Student: The target is a MaoC-like domain-containing protein from Myxococcota: MPIPDDFEQESLYAPSQWYVHDVLEIDRDGDRVVALIDTNRIGELVEAQRPWPGHEPHLPGAVAIQVTGTLGNLHALYVLGLKASEGWVGYGTHVRDARFRKMGRIGPPIHATLTATRKRQMQGVWFVNYRFVFEQDGEPVYESEQTAAWRRHPGAAS

The starting nanobody, numbered sequentially, is: QVQLQESGGGLVQAGGSLRLSCAASGITVSSSILAWYRQTPGKQRERIAIIILSGEINYVDSVKGRFTISRDDAKNTMYLQMNSLIPEDTAVYYCNLLKPRRFSAPSFWGRGTQVTVSS

Here is the predicted structure of the unmutated complex.
């Protein structure tokens, strides 16, 4: 499925920095987002990889981390209802147990899954714990646990 | 354990039709996200059609109106009906099943079937 049209209006980053090219599932009851990374559309961070022996084109770790942010933004907007136009912004606080299980290859798609394992709203702030698993050709290529805080800033769109 | 077997590929003249089948075992198509991909030599694998769990269907523009993805839950099989074929449709076609679970979405691939469209 295409990325929903209103995500561009509400996202924290411009489309060029999403690195997510399709959304396959948003499961509100299960707090799950499944998305597709088209590894052929990553752009400069792949093109800049120098062709030293053994340095094959691959998914950059920085892109994997950025995708976790895009998935968190999709979940915040479509599951939690947190709109940037209403003053909501989120920041990552911890990245834990990050593992690059296999080298993500350029060519085959990567399926990236976010699951919110805990979500709490306290004093107007959402605290969310996530688990991320990215898979390519049936094998895990990236996993992590992460946390974020989502806060409303009263000066936005007042 | 999980196996996907494509069939129905072959040689066809431009303007013709083919129907691809993907029979699944070890996994049920009714509970999976279903897709068809294709790949030409020297190019990237491209997803051309998808059915998500809600039943919503999407196609890339280059096949929209000509190709139809479907499934038969009783036969545990998905299909791709390809009409009005053009030489640019020549590729290896792969079926793909994606099974969302609590923390992951493992995917399974067929080995591919060749479609060749002659002018």
């Amino acid at each position: 499925m295409p990325i929903p049209d209103d995500f561009e209006q509400e996202s924290l980053y411009a489309p060029s920095q999403w690195y997510v090219h399709d959304v396959l599932e948003i499961d509100r009851d299960g707090d799950r987002v499944v998305a597709l990374i088209d590894t052929n559309r990553i752009g400069e961070l792949v093109e800049a990889q120098r062709p030293w022996p053994g340095h094959e084109p691959h998914l950059p770790g920085a892109v994997a981390i950025q995708v976790t942010g895009t998935l968190g933004n999709l979940h915040a907007l479509y599951v939690l209802g947190l709109k940037a136009s209403e003053g909501w912004v989120g920041y990552g606080t911890h990245v834990r147990d990050a593992r690059f299980r296999k080298m993500g290859r350029i060519g085959p798609p990567i399926h990236a899954t976010l699951t919110a394992t805990r979500k709490r709203q306290m004093q107007g702030v959402w605290f969310v714990n996530y688990r991320f698993v990215f898979e390519q050709d049936g094998e895990p290529v990236y996993e992590s646990e992460q946390t974020a805080a989502w806060r409303r800033h009263p000066g936005a769109a007042s | 354990q999980v196996q996907l077997q494509e069939s129905g590929g072959g040689l066809v003249q431009a303007g013709g039709s083919l129907r691809l089948s993907c029979a699944a075992s070890g996994i049920t198509v009714s509970s999976s996200i279903l897709a068809w991909y294709r790949q030409t030599p020297g190019k990237q694998r491209e997803r051309i059609a998808i059915i998500i769990l809600s039943g919503e269907i999407n196609y890339v523009d280059s096949v929209k109106g000509r190709f139809t993805i479907s499934r038969d839950d009783a036969k545990n099989t998905m299909y791709l009906q390809m009409n009005s074929l053009i030489p640019e449709d020549t590729a290896v076609y792969y079926c793909n099943l994606l099974k969302p679970r609590r923390f992951s979405a493992p995917s399974f691939w067929g080995r591919g079937t060749q479609v060749t469209v002659s002018s």

All structures and binding effects here, however plausible, are computed rather than measured.

What do the binder substitutions Arg101→Ser and Ala105→Val do?

Tutor: They are expected to hurt greatly. In the parent sequence, the best design so far, Arg101 and Ala105 make backbone hydrogen bonds with target Arg32 and Glu135, and Ala105 rests against target Val34. Branched valine may crowd that spot, but the variant cannot be placed reliably.

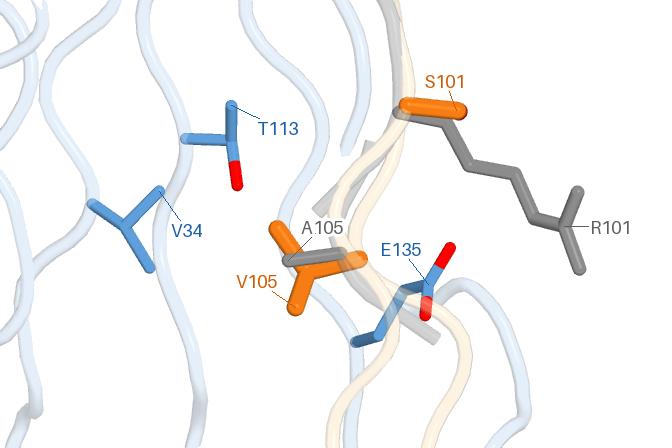
Ala105→Val and Arg101→Ser are shown with target Val34, Thr113 and Glu135, with old side chains gray, new ones orange and target residues blue. Here and below, any dashes link polar atoms that lie close in one sampled model; only those that persist from model to model count as bonds in the text.

Student: What about Phe103→Asp with Ala105→Met?

Tutor: That pair is far inferior by the score. Phe103 lies across target Thr115, Thr117 and Arg131. No dependable pose emerges, though aspartate would remove that aromatic surface while methionine adds bulk near target Val34.

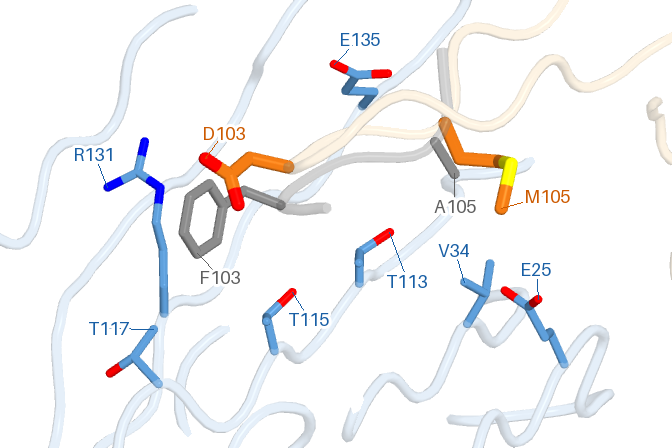
Ala105→Met and Phe103→Asp appear with target Val34, Thr115, Thr117 and Arg131.

Student: And Ile52→Arg with Ser107→Glu?

Tutor: This is expected to be a stronger binder, and both substitutions enter the parent sequence. Ile52 rests on target Met1. Arginine keeps that contact and reaches further on the target, touching Pro2, forming a salt bridge with Asp22 and hydrogen bonding to the Val23 backbone. Binder Leu53 also settles against target Glu25.

Ser107 only grazes target His111 and Gly138, whereas Glu107 sits near the like-charged target Asp137. Binder Arg45 loses its salt bridge to that aspartate, and binder Ser104 its packing on target Val133. Arg52 is the likelier source of the gain, but it is not tested alone.

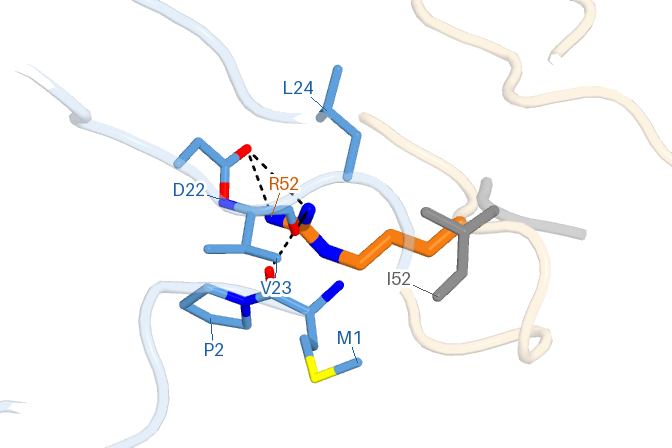
Ile52→Arg is shown beside target Met1, Pro2, Asp22 and Val23.

Student: How do Arg52→Met and Pro106→Lys fare?

Tutor: A much weaker binder is expected, with no trustworthy pose. Methionine cannot reproduce arginine's polar bonds to target Asp22 and Val23. Pro106 hardly meets target Glu135, but replacing it could loosen the binder's CDR3 loop.

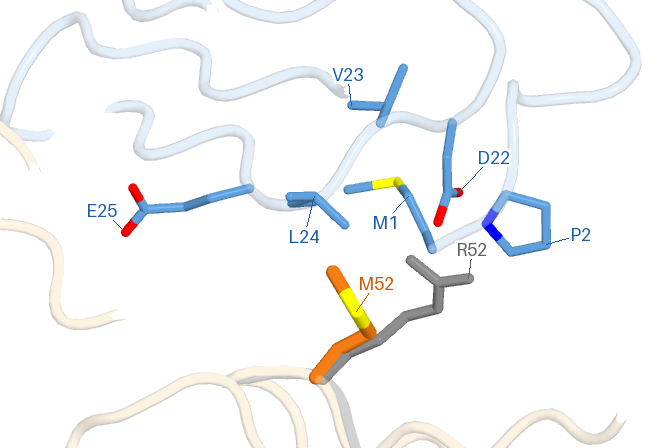
Arg52→Met is overlaid on the parent pose near target Asp22 and Val23.

Student: What happens with Pro100→Ala and Phe103→Trp?

Tutor: By the score, the variant is far inferior. Pro100 normally leans on target Glu25, and Phe103 on target Thr115, Thr117 and Arg131. Alanine may relax the loop and tryptophan may be too large, but the new geometry is uncertain.

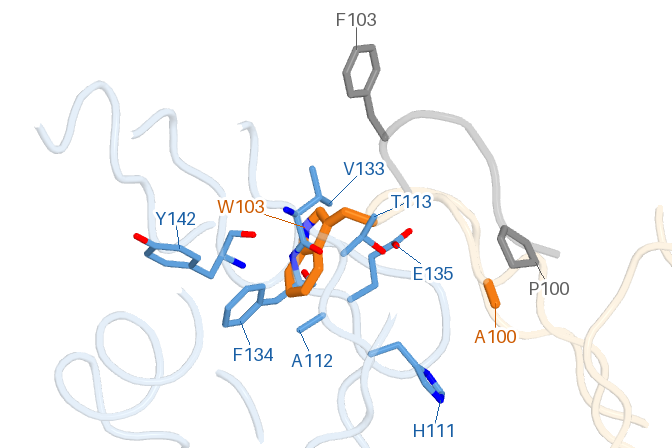
Phe103→Trp and Pro100→Ala are overlaid on the parent pose, with target His111, Thr113, Val133 and Glu135.

Student: And Leu53→Asn with Arg101→Trp?

Tutor: These are expected to hurt. Asn53 exchanges leucine's packing on target Glu25 for a hydrogen bond, while Trp101 loses the backbone bond to target Arg32 and only brushes it. The new bond may not repay those losses.

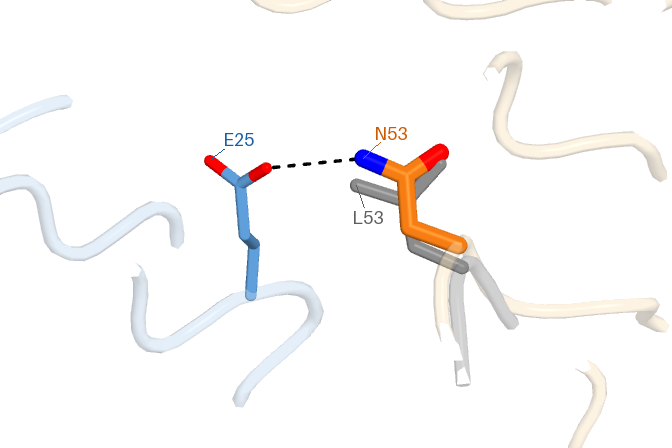
Leu53→Asn is shown next to target Glu25.

Student: What comes of Ile50→Phe and Arg102→Tyr?

Tutor: They are expected to make a much weaker binder. Ile50 scarcely reaches target Leu24, and Arg102 has a backbone hydrogen bond with target Thr115. The rings may be hard to accommodate, but without a credible pose the cause stays open.

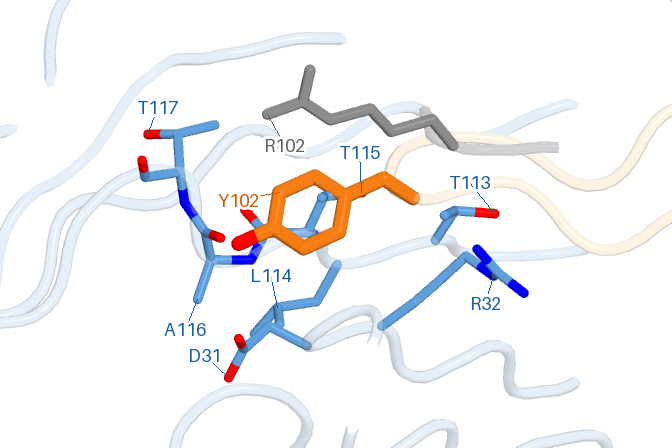
Arg102→Tyr is superimposed on the parent pose near target Arg32, Thr115 and Thr117.

Student: How about Leu98→Phe with Pro100→Thr?

Tutor: This trial is far inferior by the score and gives no reliable placement. Leu98 sits against target His111, and Pro100 against target Glu25. Phenylalanine could overfill the first contact, while threonine lacks proline's backbone restraint.

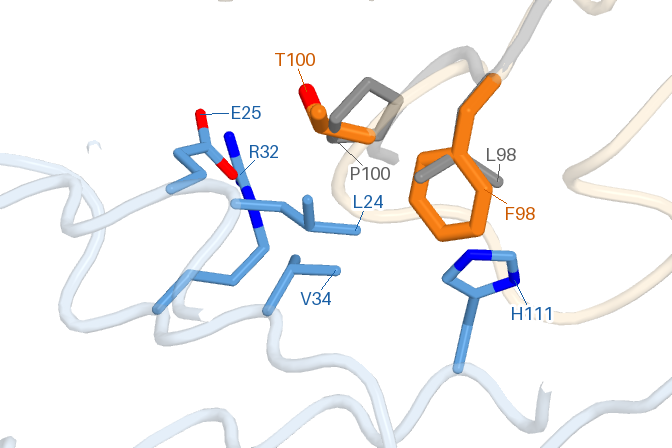
Pro100→Thr and Leu98→Phe are overlaid on the parent pose beside target Glu25, Val34 and His111.

Student: What if Pro100→Thr accompanies Ile33→Arg?

Tutor: That is also expected to hurt badly, and the pose is unresolved. Ile33 makes a hydrophobic contact with target Leu24, probably a poor setting for a charge. Losing proline beside target Glu25 could equally be responsible.

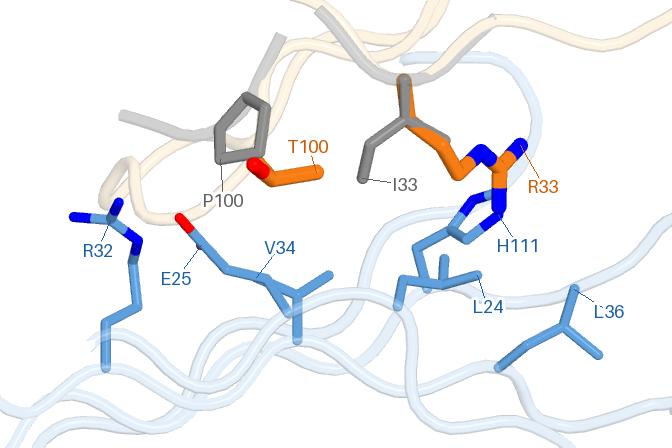
Pro100→Thr and Ile33→Arg are superimposed on the parent pose near target Leu24 and Glu25.

Student: What do Leu53→Ala and Ser104→Gly do?

Tutor: They are expected to help, and both join the parent sequence. Ala53 keeps leucine's contact with target Glu25 and adds a backbone-to-backbone hydrogen bond with target Leu24, perhaps because a smaller side chain lets the chains approach. Ser104 skims target Thr113 and Glu135, and glycine stays similarly peripheral, also grazing Val133. Binder Gln44 gains contact with target Gly107, and binder Pro100 with target Arg32. Neither substitution can take sole credit.

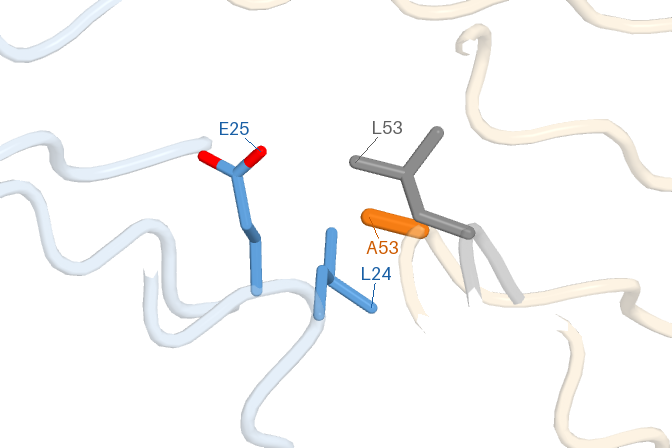
Leu53→Ala is shown with target Leu24 and Glu25.

Student: And Leu98→Pro with Arg102→Asp?

Tutor: The result is far inferior by the score. Leu98's packing on target His111 and Arg102's backbone bond with target Thr115 are both at stake. Proline could distort the backbone and aspartate reverses a charge, but the model is too uncertain to say which matters.

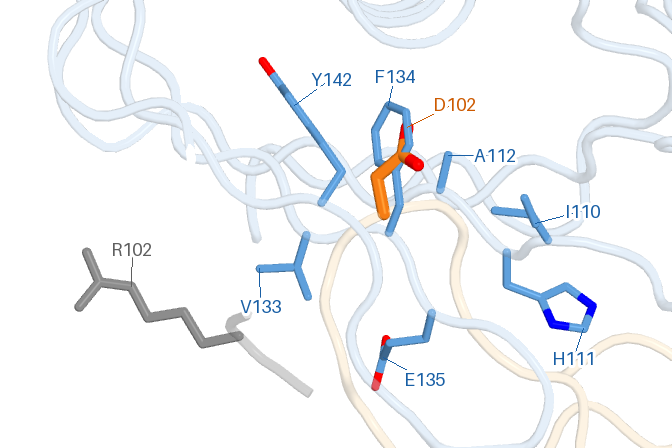
Arg102→Asp is overlaid on the parent pose, with target His111, Val133 and Glu135.

Student: How do Leu98→Val and Phe103→Met compare?

Tutor: A much weaker binder is expected. Yet Val98 still meets target His111, and Met103 retains phenylalanine's partners. Binder Glu107 even gains hydrogen bonds to target His111 and the Asp137 backbone, and binder Tyr37 meets target Pro109, although binder Gln44 leaves target Gly107. These contacts do not explain the drop; the new side chains may fit less snugly.

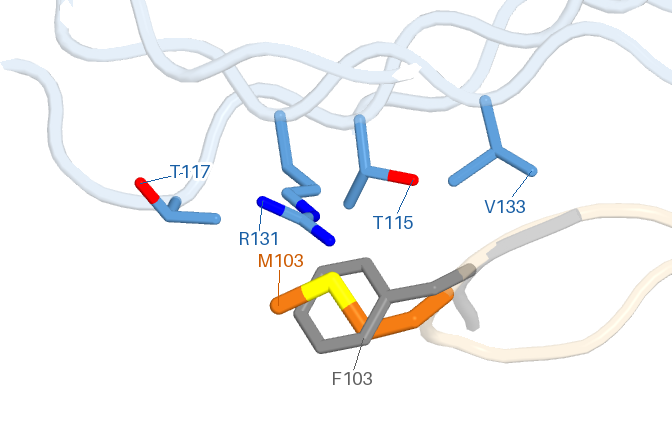
Phe103→Met appears with target Thr115, Thr117, Arg131 and Val133.

Student: What about Gly104→Leu and Pro106→Ala?

Tutor: They are inferior by the score. Leu104 turns glancing contacts into packing on target Val133 and Glu135, while position 106 still just brushes Glu135. Despite other gains, binder Ala53 loses its packing on target Glu25, and binder Pro100 on target Arg32. Glycine and proline may support a loop shape that seats the binder better.

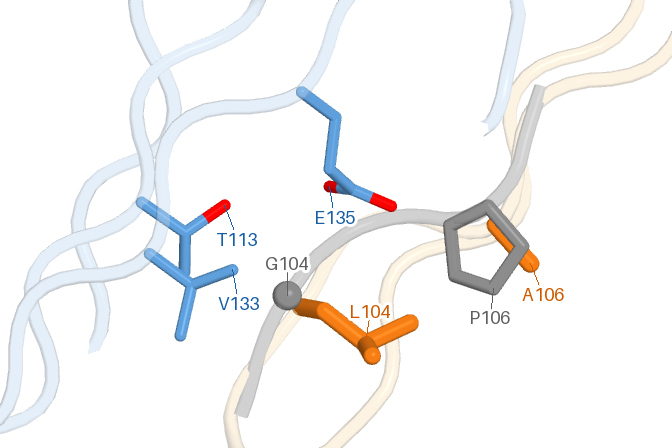
Gly104→Leu and Pro106→Ala are shown near target Thr113, Val133 and Glu135.

Student: And Arg52→Asn with Phe103→Glu?

Tutor: These are expected to hurt severely. The shorter Asn52 gives up target Pro2, Asp22 and Val23, merely grazing Leu24. Glu103 keeps contact with target Arg131 and adds a salt bridge, but abandons Thr115 and Thr117. That charge pair apparently cannot offset the combined losses.

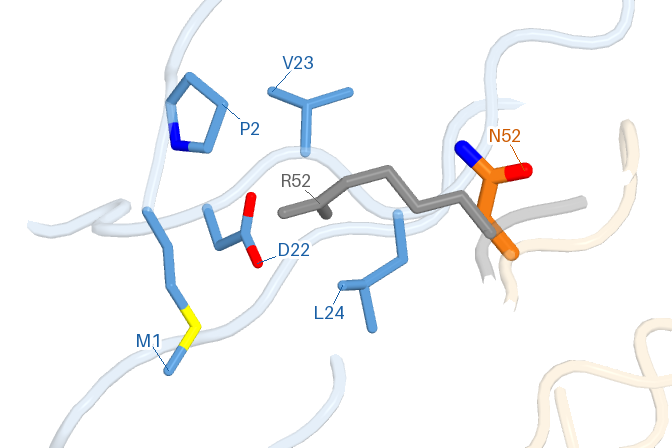
Arg52→Asn is shown with target Pro2, Asp22, Val23 and Leu24.

Student: What happens with Arg101→Asn and Ala105→Gly?

Tutor: The variant is expected to be a far weaker binder. The backbone hydrogen bonds to target Arg32 and Glu135 give way to faint contacts. Binder Pro100 also leaves target Glu25, and binder Phe103 leaves target Thr115 and Thr117, although the framework gains contacts. The original side chains may therefore help position the whole loop.

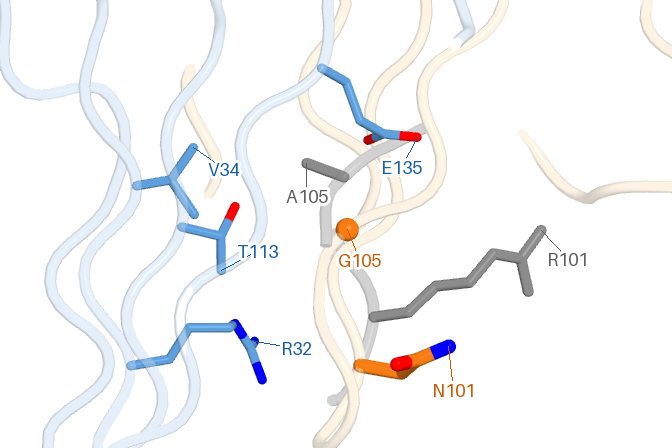
Ala105→Gly and Arg101→Asn appear with target Arg32, Val34 and Glu135.

Student: Which design is best overall?

Tutor: The one carrying Ile52→Arg, Leu53→Ala, Ser104→Gly and Ser107→Glu. It is far superior to the start by the score, and its interface is confidently predicted: QVQLQESGGGLVQAGGSLRLSCAASGITVSSSILAWYRQTPGKQRERIAIIRASGEINYVDSVKGRFTISRDDAKNTMYLQMNSLIPEDTAVYYCNLLKPRRFGAPEFWGRGTQVTVSS

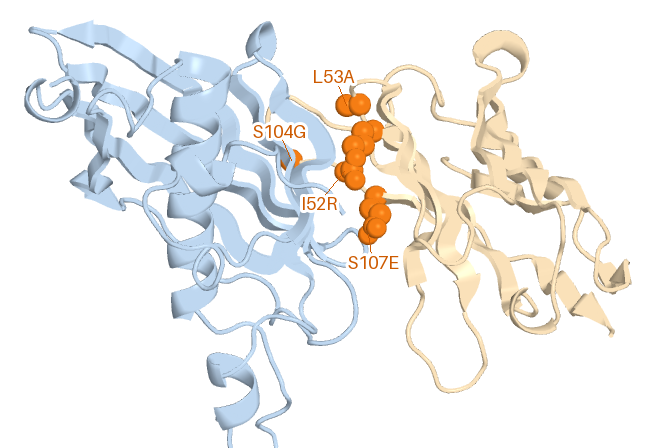
The final complex shows the target in pale blue and the binder in pale orange, with substituted side chains as orange spheres.

Student: What does this target want from a binder?

Tutor: Along target residues 22 to 25, the predictions favor a long, positive Arg52 joining binder Arg47 at target Asp22, with small Ala53 and hydrophobic Ile33 at target Leu24. In CDR3, they favor Leu98 on target His111, rigid Pro100 on target Glu25, Arg32 and Val34, and aromatic Phe103 across target Thr115, Thr117 and Arg131. Binder Arg101, Arg102 and Ala105 supply backbone hydrogen bonds. Gly104 fits this arrangement, while Glu107 may simply be tolerated.

Because substitutions come in pairs, individual preferences remain inferences. Still, the predictions argue against neutralizing position 52, resizing Leu98, Phe103 or Ala105, replacing the CDR3 prolines, or trading backbone bonds for extra side-chain contacts.